The binder covered a mostly helical surface of a nucleotide pyrophosphohydrolase from an unclassified Streptomyces, where hydrophobic patches lay between acidic side chains and a basic loop. All structures and effects described here came from computation, not from experiment.

Target sequence: MKEVSLQALSFRAIEIRNLYNERNQREIGKPWATEDLMLGFVVDVGDLARTVMAQEGLREMKNADATLRHELADCLWSLLVIADEYRIPLHEIFPEQMDRLEKKILET

Starting antibody Fv: VH: EVQLVESGGGLVQPGGSLRLSCAASGFTDYKVEYHWVRQAPGKGLEWVAYISVSVEHTSYADSVKGRFTISADTSKNTAYLQMNSLRAEDTAVYYCARTYGFGPSGGFGFILYWGQGTLVTVSS VL: DIQMTQSPSSLSASVGDRVTITCRASQSILRLLAWYQQKPGKAPKLLIYSASNLLSGVPSRFSGSRSGTDFTLTISSLQPEDFATYYCQQYSLFTPWTFGQGTKVEIK

A model of the two together, with the target as the first chain:
Amino acid sequence: MKEVSLQALSFRAIEIRNLYNERNQREIGKPWATEDLMLGFVVDVGDLARTVMAQEGLREMKNADATLRHELADCLWSLLVIADEYRIPLHEIFPEQMDRLEKKILET
Amino acid sequence: EVQLVESGGGLVQPGGSLRLSCAASGFTDYKVEYHWVRQAPGKGLEWVAYISVSVEHTSYADSVKGRFTISADTSKNTAYLQMNSLRAEDTAVYYCARTYGFGPSGGFGFILYWGQGTLVTVSS
Amino acid sequence: DIQMTQSPSSLSASVGDRVTITCRASQSILRLLAWYQQKPGKAPKLLIYSASNLLSGVPSRFSGSRSGTDFTLTISSLQPEDFATYYCQQYSLFTPWTFGQGTKVEIK
Repeated sequence: MKEVSLQALSFRAIEIRNLYNERNQREIGKPWATEDLMLGFVVDVGDLARTVMAQEGLREMKNADATLRHELADCLWSLLVIADEYRIPLHEIFPEQMDRLEKKILET
Repeated sequence: EVQLVESGGGLVQPGGSLRLSCAASGFTDYKVEYHWVRQAPGKGLEWVAYISVSVEHTSYADSVKGRFTISADTSKNTAYLQMNSLRAEDTAVYYCARTYGFGPSGGFGFILYWGQGTLVTVSS
Repeated sequence: DIQMTQSPSSLSASVGDRVTITCRASQSILRLLAWYQQKPGKAPKLLIYSASNLLSGVPSRFSGSRSGTDFTLTISSLQPEDFATYYCQQYSLFTPWTFGQGTKVEIK
């Protein structure tokens, strides 16, 4: 099993973003704007919700296991790419936020 | 090269049924979604129905809800529109359509791809 | 449901004229608006997506703009091949998707 840092995953997500930019340039003449990526993410979250409901037996879906893996990966890709659009280093911010939440929880 | 080909149109009496097919080729995105858009003679475009195949989600215009059913067969790369209880106002050219998506899934976007259309005529 | 009010319903113009077609959305659709051209007996053809993005291969005389819920398609210098019917369409995150009523551009 290979250990991969969040920073390495972010780099990989950006590489894929760049390949999509090349495709988008050929197909529609323009890369995705940041707000397009955000709207695509909202759709993926909705699809993830439908898939989770299927895994929990609340609706029917063929291939729910495979779809769940796909939707989780797509949601993560979107978050990593959107963070990069705003130059937010998630590998630094996430631990800081977790520490802040832990402190807040323990105060109560 | 991407292609959508509709078939199954024809003449049918009011209250009758008809099934349209849309054969897709050349699409590579994981998420597969289909739209049906219709155009009555001399009239404008009307969105009819949508299916997102991977999550099995469907949506319909109010004008057809309860009468029309959209479905798909992934093994054949084909979408279907089952039209029941047909009315004269359902007379139209029916287009199959697909979007160019935003994001890796390809499931959200604007309609870029259209078929040639198939004519449905509902008359006595 | 989101209504698209398109105007005018028809217009007559000469080659070389500047033509402006408008659509108003009944509520906010962000930039999620497309413009289509349709010639008799043919399927619609996309010109502009996301309100102002010109599809690759569409002549630069076509442009789109947005001000709030008001959207405009402009043809800066009408050509013989531009005589057609034009439709706006909203593709917001929620269905039903709706089209404007159409604008027929005819030769004067």

Binder residues carry HC (heavy chain) or LC (light chain), and unprefixed residues belong to the target. Numbering runs sequentially along each chain. Each variant was built on and compared with the reference, the best design up to that point.

## Variant 1

HC His57 to Glu replaced a CDR-H2 residue that rested against Arg50 and hydrogen-bonded to it. Probably, this left the binder holding the target about as tightly, and it was not kept. The glutamate formed salt bridges with Arg50 and Arg59, whose benefit may have been offset by the cost of shedding water.

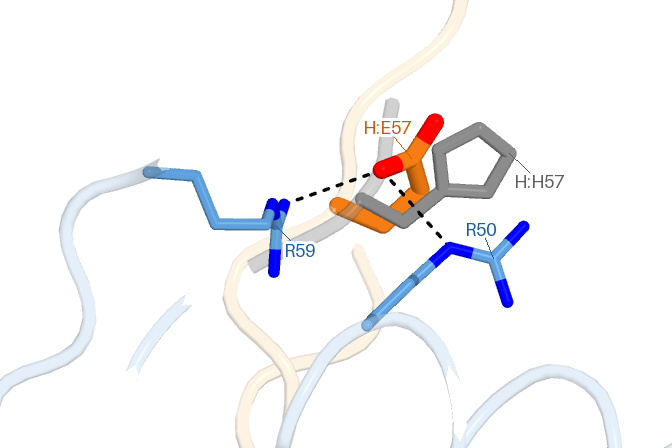
HC His57 to Glu beside Arg50 and Arg59, with the old side chain gray, the new one orange and target residues blue. Throughout, dashed lines are the polar contacts of just the one model drawn; the description keeps to bonds found in a majority of the models.

## Variant 2

HC Tyr30 to Gln removed a CDR-H1 ring that lay against His70. The bottom line was poorer predicted binding. Glutamine found no lasting contact, suggesting that a flexible amide could not stand in for the flat ring.

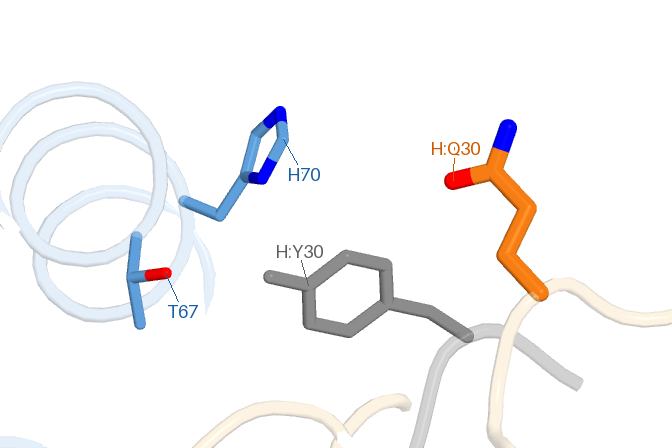
HC Tyr30 to Gln, with Thr67 and His70.

## Variant 3

HC Tyr30 to Gln was paired with HC Val55 to Lys. The tyrosine had touched His70, while the valine nestled among Asp47, Arg50 and Met61, its backbone bonded to Arg59. This variant was dropped, being predicted to bind far worse. The complex could not be modelled reliably. Since the glutamine alone had cost less, a long positive side chain near Arg50 probably added to the damage.

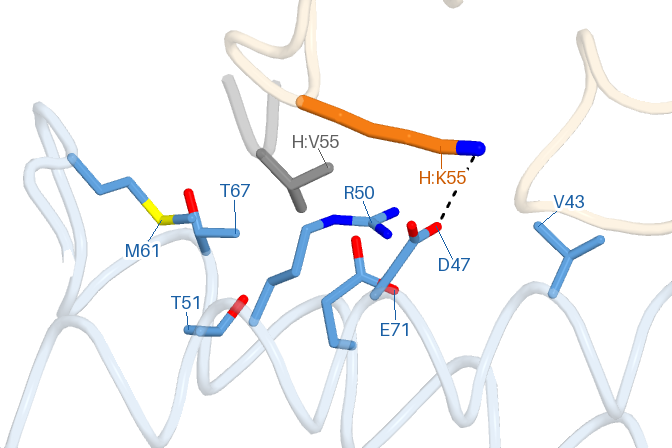
HC Val55 to Lys, with Asp47, Arg50 and Met61.

## Variant 4

HC Asp29 to Glu came with HC Tyr100 to Gly. The aspartate had paired with Arg23, and the CDR-H3 tyrosine had hydrogen-bonded to Arg23 and Asn24 while covering Glu27 and Ile28. Compared with the reference, the pair was predicted to reduce affinity. Glutamate kept the salt bridge, but glycine made no lasting contact, and HC Phe102 left Trp32 and Asp36 for the vacated site. Losing the tyrosine was the likelier cause, though it was not tested alone.

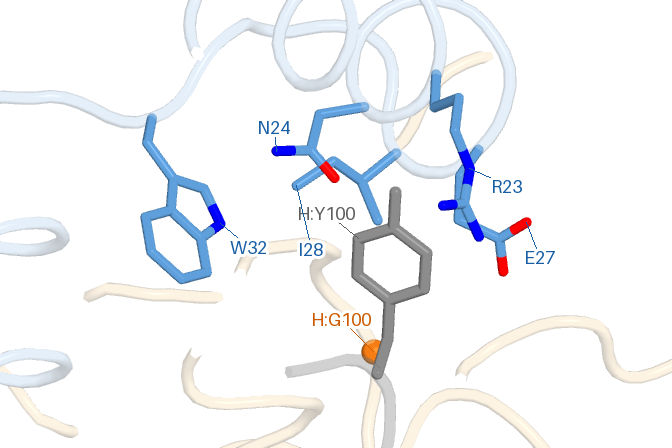
HC Tyr100 to Gly, with Arg23, Asn24, Glu27 and Ile28.

## Variant 5

HC Phe102 to Met was combined with LC Ser56 to Thr. The phenylalanine had leaned on Trp32 and Asp36, and the CDR-L2 serine on Ile28. Predicted affinity increased, and this variant became the reference. Methionine retained the ring's partners, while threonine added hydrogen bonds to the backbone of Arg26, Ile28 and Gly29. HC Tyr30 also gained a hydrogen bond to His70. Threonine's branching may have steadied its hydroxyl, but either substitution could have contributed.

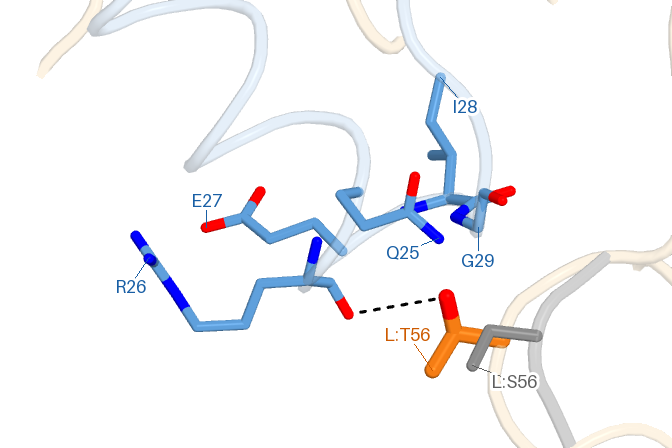
LC Ser56 to Thr, with Arg26, Ile28 and Gly29.

## Variant 6

HC Tyr30 to Pro replaced the ring that now both touched and hydrogen-bonded to His70. Probably, this left the binder holding the target less tightly. Like glutamine, proline made no stable contact, so reach and an aromatic face seemed useful here.

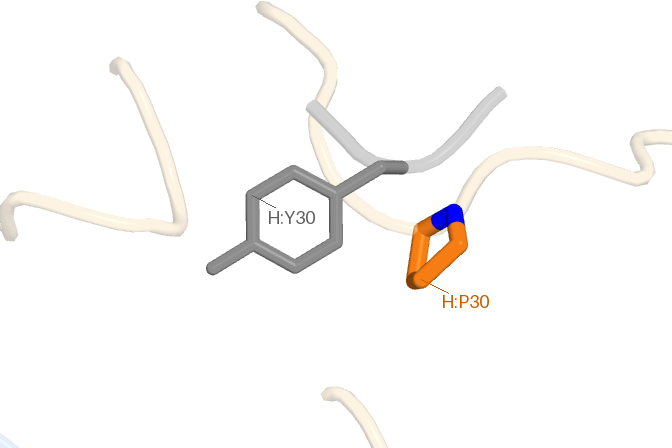
HC Tyr30 to Pro, with the old binder laid onto the new pose and no target residue near enough to draw.

## Variant 7

HC Pro104 to Gly changed a CDR-H3 residue that sat against Tyr20 and Trp77. The net result was improved predicted binding, giving a new reference. Glycine only grazed Tyr20, Trp32, Asp44 and Trp77. HC Phe108 gained contact with Gly40, while HC Tyr30 lost His70. These contacts did not explain the gain, though a freer backbone may have let the loop settle better.

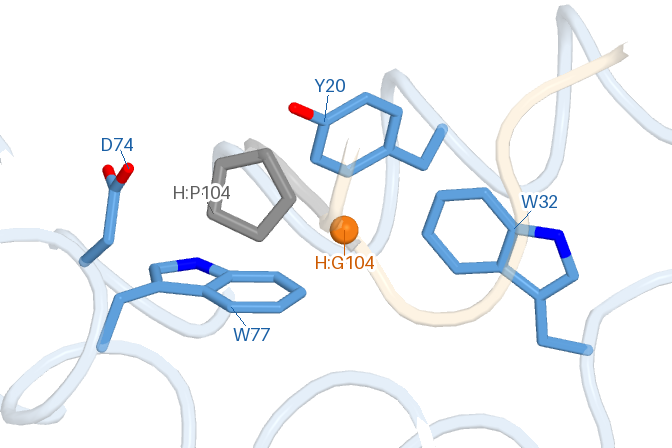
HC Pro104 to Gly, with Tyr20, Trp32, Asp74 and Trp77.

## Variant 8

HC Val55 to Asn, HC His57 to Leu and HC Phe108 to Leu were made together. The valine had touched Asp47, Arg50, Arg59 and Met61, the histidine Arg50, and the phenylalanine Asp36, Leu39, Gly40 and Val43. This variant was discarded, with far weaker binding expected. Asparagine hydrogen-bonded to Asp47 but gave up its other partners, HC Leu57 stayed against Arg50, and HC Leu108 merely brushed Val43. LC Leu32 and LC Leu93 also lost Leu39. Thinner hydrophobic packing at both sites was a plausible cause.

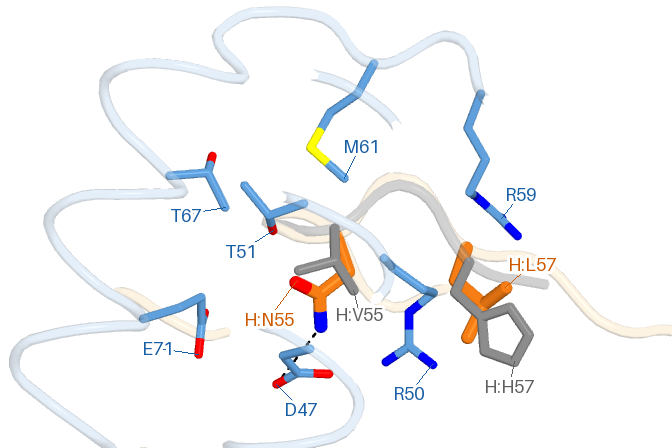
HC Val55 to Asn and HC His57 to Leu, with Asp47, Arg50 and Met61.

## Variant 9

HC Phe110 to Leu accompanied LC Ser50 to Tyr. The phenylalanine had pressed against Ile28, and the serine had skimmed Asp36. Relative to the reference, the pair was predicted to reduce affinity sharply. Leucine no longer held Ile28, and tyrosine lay against Glu35. Lost cover over Ile28, crowding by the new ring, or both could have been responsible.

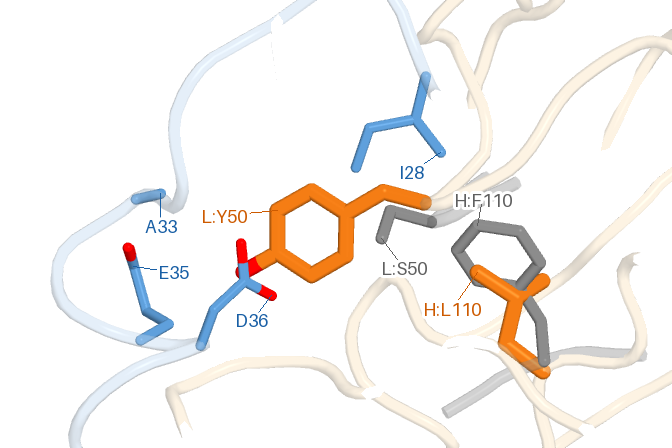
LC Ser50 to Tyr and HC Phe110 to Leu, with Ile28, Glu35 and Asp36.

## Variant 10

LC Leu30 to Tyr enlarged a CDR-L1 residue that touched Leu39. Modelled affinity was roughly maintained, and the reference stood. Tyrosine kept Leu39 and also reached Glu35, but a ring against a charged side chain apparently added little.

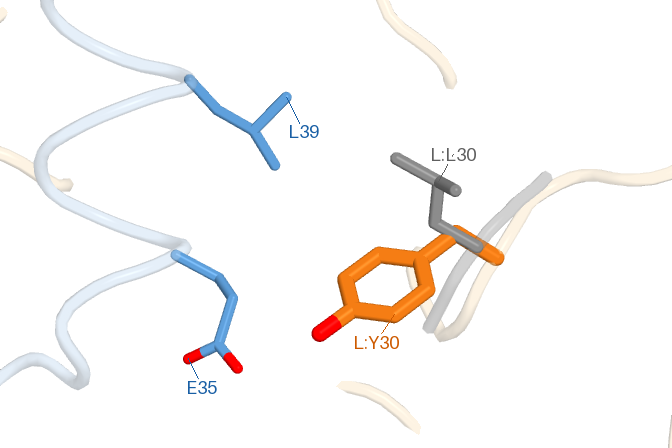
LC Leu30 to Tyr, with Glu35 and Leu39.

## Variant 11

LC Arg31 to His replaced a residue in only glancing contact with Glu35. Probably, the binder held the target about as tightly, so arginine stayed. Histidine rested on Glu35 and hydrogen-bonded to Asp36, perhaps just making up for the lost positive charge near these acids.

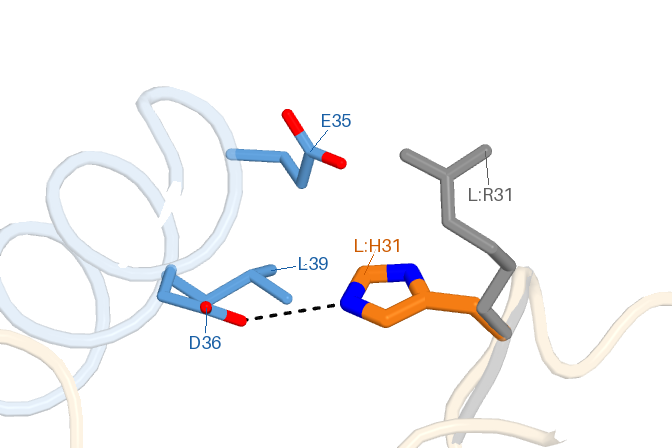
LC Arg31 to His, with Glu35, Asp36 and Leu39.

## Variant 12

HC Glu56 to Leu was paired with HC Gly103 to Tyr. The glutamate had touched Met61 and made backbone-mediated hydrogen bonds with Arg59 and Lys62. The glycine had lain close to Trp32, Asp36, Leu37, Gly40 and Trp77. The bottom line was much poorer predicted binding. Leucine lost those bonds, and tyrosine contacted Tyr20 instead of the glycine's neighbours. The ring may have been too bulky for that space, although the two effects were not separated.

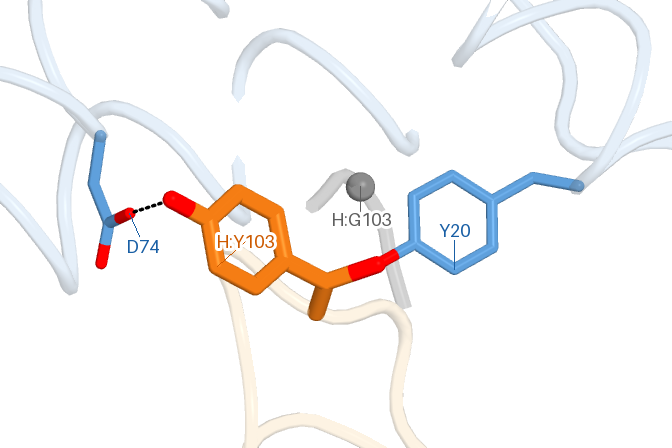
HC Gly103 to Tyr, with Tyr20 and Asp74, the old binder laid onto the new pose.

## Variant 13

HC Ser54 to Thr, HC Glu56 to Asp and LC Trp97 to Pro were introduced together. The serine had grazed Thr67, the glutamate had engaged Arg59, Met61 and Lys62, and the tryptophan had no regular target partner. This variant was a keeper, predicted to bind better, and became the reference. Aspartate preserved the hydrogen bonds but not the Met61 contact, threonine brushed Met61 and Thr67, and proline stayed clear of the target. HC Tyr30 regained His70 and bonded to Thr67, and LC Phe94 reached Val42. The benefit may have come indirectly, through loop shape, with no single substitution isolated.

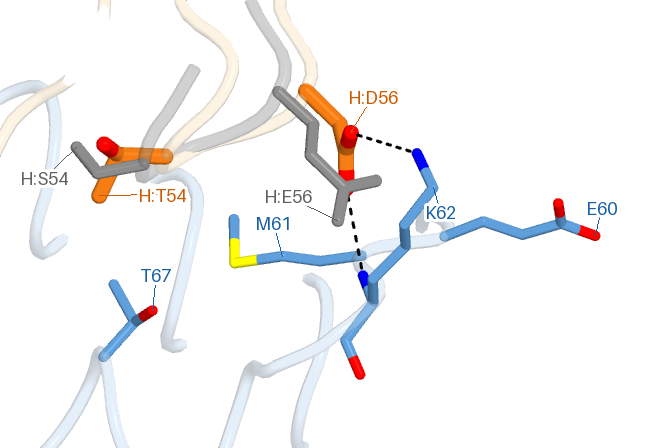
HC Glu56 to Asp and HC Ser54 to Thr, with Met61, Lys62 and Thr67.

## Variant 14

HC His57 to Phe altered the ring that lay against Arg50 and hydrogen-bonded to it. Compared with the reference, it was predicted to roughly preserve affinity, and was not adopted. Phenylalanine kept the packing without the bond. As with glutamate, this suggested that Arg50 accepted varied partners.

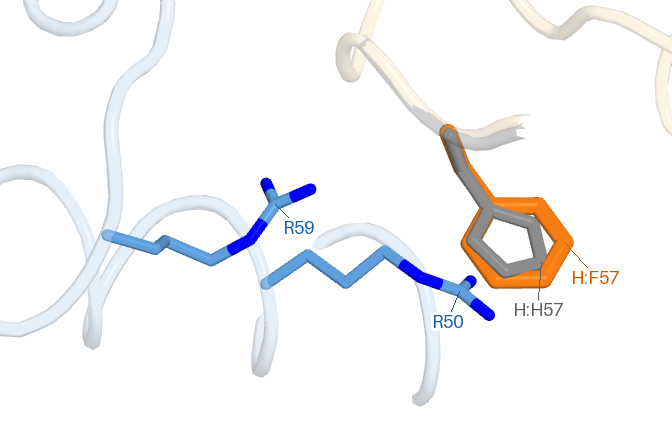
HC His57 to Phe, with Arg50 and Arg59.

## Variant 15

HC Gly107 to Asn added a side chain where CDR-H3 passed close to Val43. Computed affinity decreased. Asparagine only skimmed Val43 and Asp47, and HC Ser105 lost its hydrogen bond to Asp44. The loop probably needed glycine's small size or flexibility to position that serine.

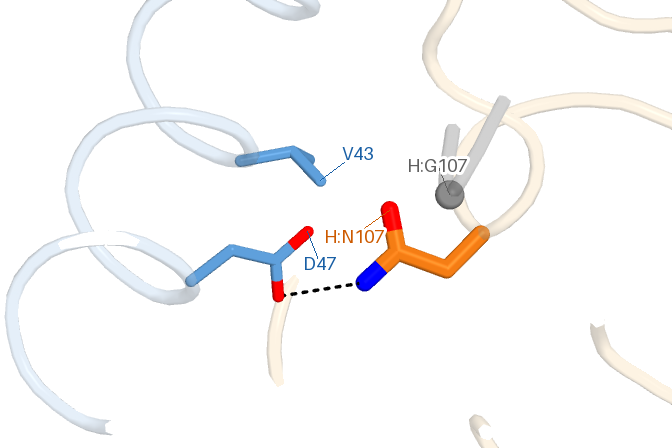
HC Gly107 to Asn, with Val43 and Asp47.

## Variant 16

HC Lys31 to Tyr, HC Asp56 to Ile and LC Leu32 to Ile were combined. The lysine had formed salt bridges with Asp44, Asp47 and Glu71, the aspartate had bonded to Arg59 and Lys62, and the leucine had touched Leu39. Probably, these left the binder holding the target far less tightly. Tyrosine hardly reached Asp47, HC Ile56 traded the Lys62 bond for contact with Met61, and LC Ile32 kept Leu39. Leaving the acidic cluster without a countercharge was likely a major cost.

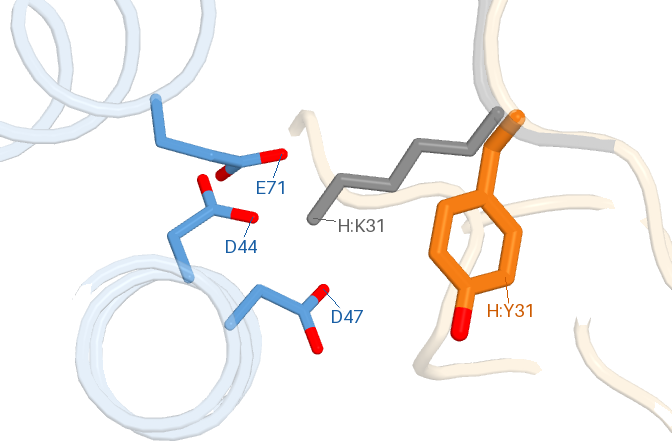
HC Lys31 to Tyr, with Asp44, Asp47 and Glu71.

## Variant 17

HC Lys31 to Tyr was next paired with LC Thr56 to Asp. The lysine had bridged the acidic cluster, and the threonine had bonded to the backbone of Arg26 and Gly29. The net result was poorer predicted binding. Tyrosine managed a hydrogen bond to Glu71, and aspartate only brushed Gln25 and Gly29. Both losses plausibly mattered, since tyrosine lacks lysine's charge and a carboxylate cannot donate hydrogen bonds to backbone carbonyls.

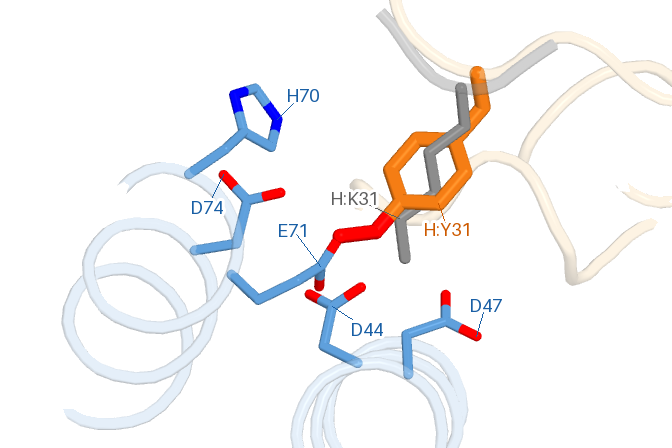
HC Lys31 to Tyr, with Asp44, Asp47, Glu71 and Asp74.

## Variant 18

LC Tyr49 to Met came with LC Leu54 to Phe. The framework tyrosine had covered Ile28 and bonded to its backbone, while the leucine had only grazed it. This variant was dropped, with weaker binding predicted. Methionine kept the packing but not the bond, phenylalanine stayed marginal, and LC Thr56 lost its bonds to Arg26 and Gly29. The pair seemed to loosen the light chain's polar hold around Ile28.

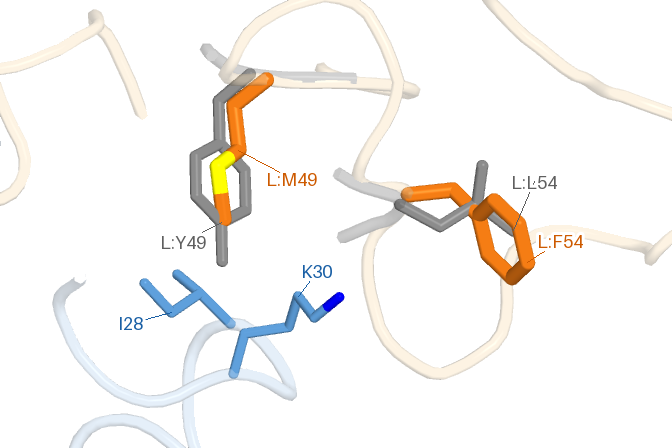
LC Tyr49 to Met and LC Leu54 to Phe, with Ile28 and Lys30.

## The final design and the target's preferences

Variant 13 was the best overall, with a confidently modelled interface and far stronger predicted binding than the start. It carried HC Ser54 to Thr, HC Glu56 to Asp, HC Phe102 to Met, HC Pro104 to Gly, LC Ser56 to Thr and LC Trp97 to Pro.

Final sequence: VH: EVQLVESGGGLVQPGGSLRLSCAASGFTDYKVEYHWVRQAPGKGLEWVAYISVTVDHTSYADSVKGRFTISADTSKNTAYLQMNSLRAEDTAVYYCARTYGMGGSGGFGFILYWGQGTLVTVSS VL: DIQMTQSPSSLSASVGDRVTITCRASQSILRLLAWYQQKPGKAPKLLIYSASNLLTGVPSRFSGSRSGTDFTLTISSLQPEDFATYYCQQYSLFTPPTFGQGTKVEIK

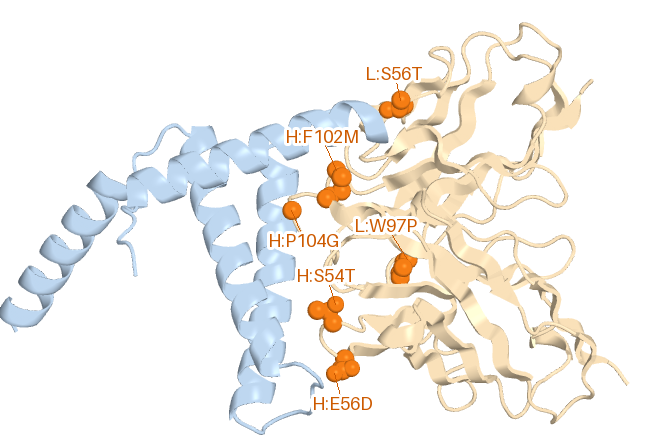
The final complex, with the target pale blue, the binder pale orange and side chains that differ from the start as orange spheres.

The predictions favored a positive charge, HC Lys31, facing Asp44, Asp47 and Glu71. They favored aromatic rings at HC Tyr30 by His70, HC Phe108 over Leu39 and Val43, and HC Tyr100, HC Phe110 and LC Tyr49 around Ile28, with the hydroxyl of LC Thr56 bonding to the nearby backbone. The basic loop suited compact, hydrophobic HC Val55 beside an acidic HC Asp56. Much of this evidence came from combined substitutions, so individual contributions remained uncertain.

HC His57, LC Leu30 and LC Arg31 tolerated change, but extra contacts there brought no predicted gain. In CDR-H3, the models preferred glycine at HC positions 104 and 107, and probably 103. They argued against adding bulk at those sites, trading away the anchoring rings, or leaving the acidic cluster without its lysine.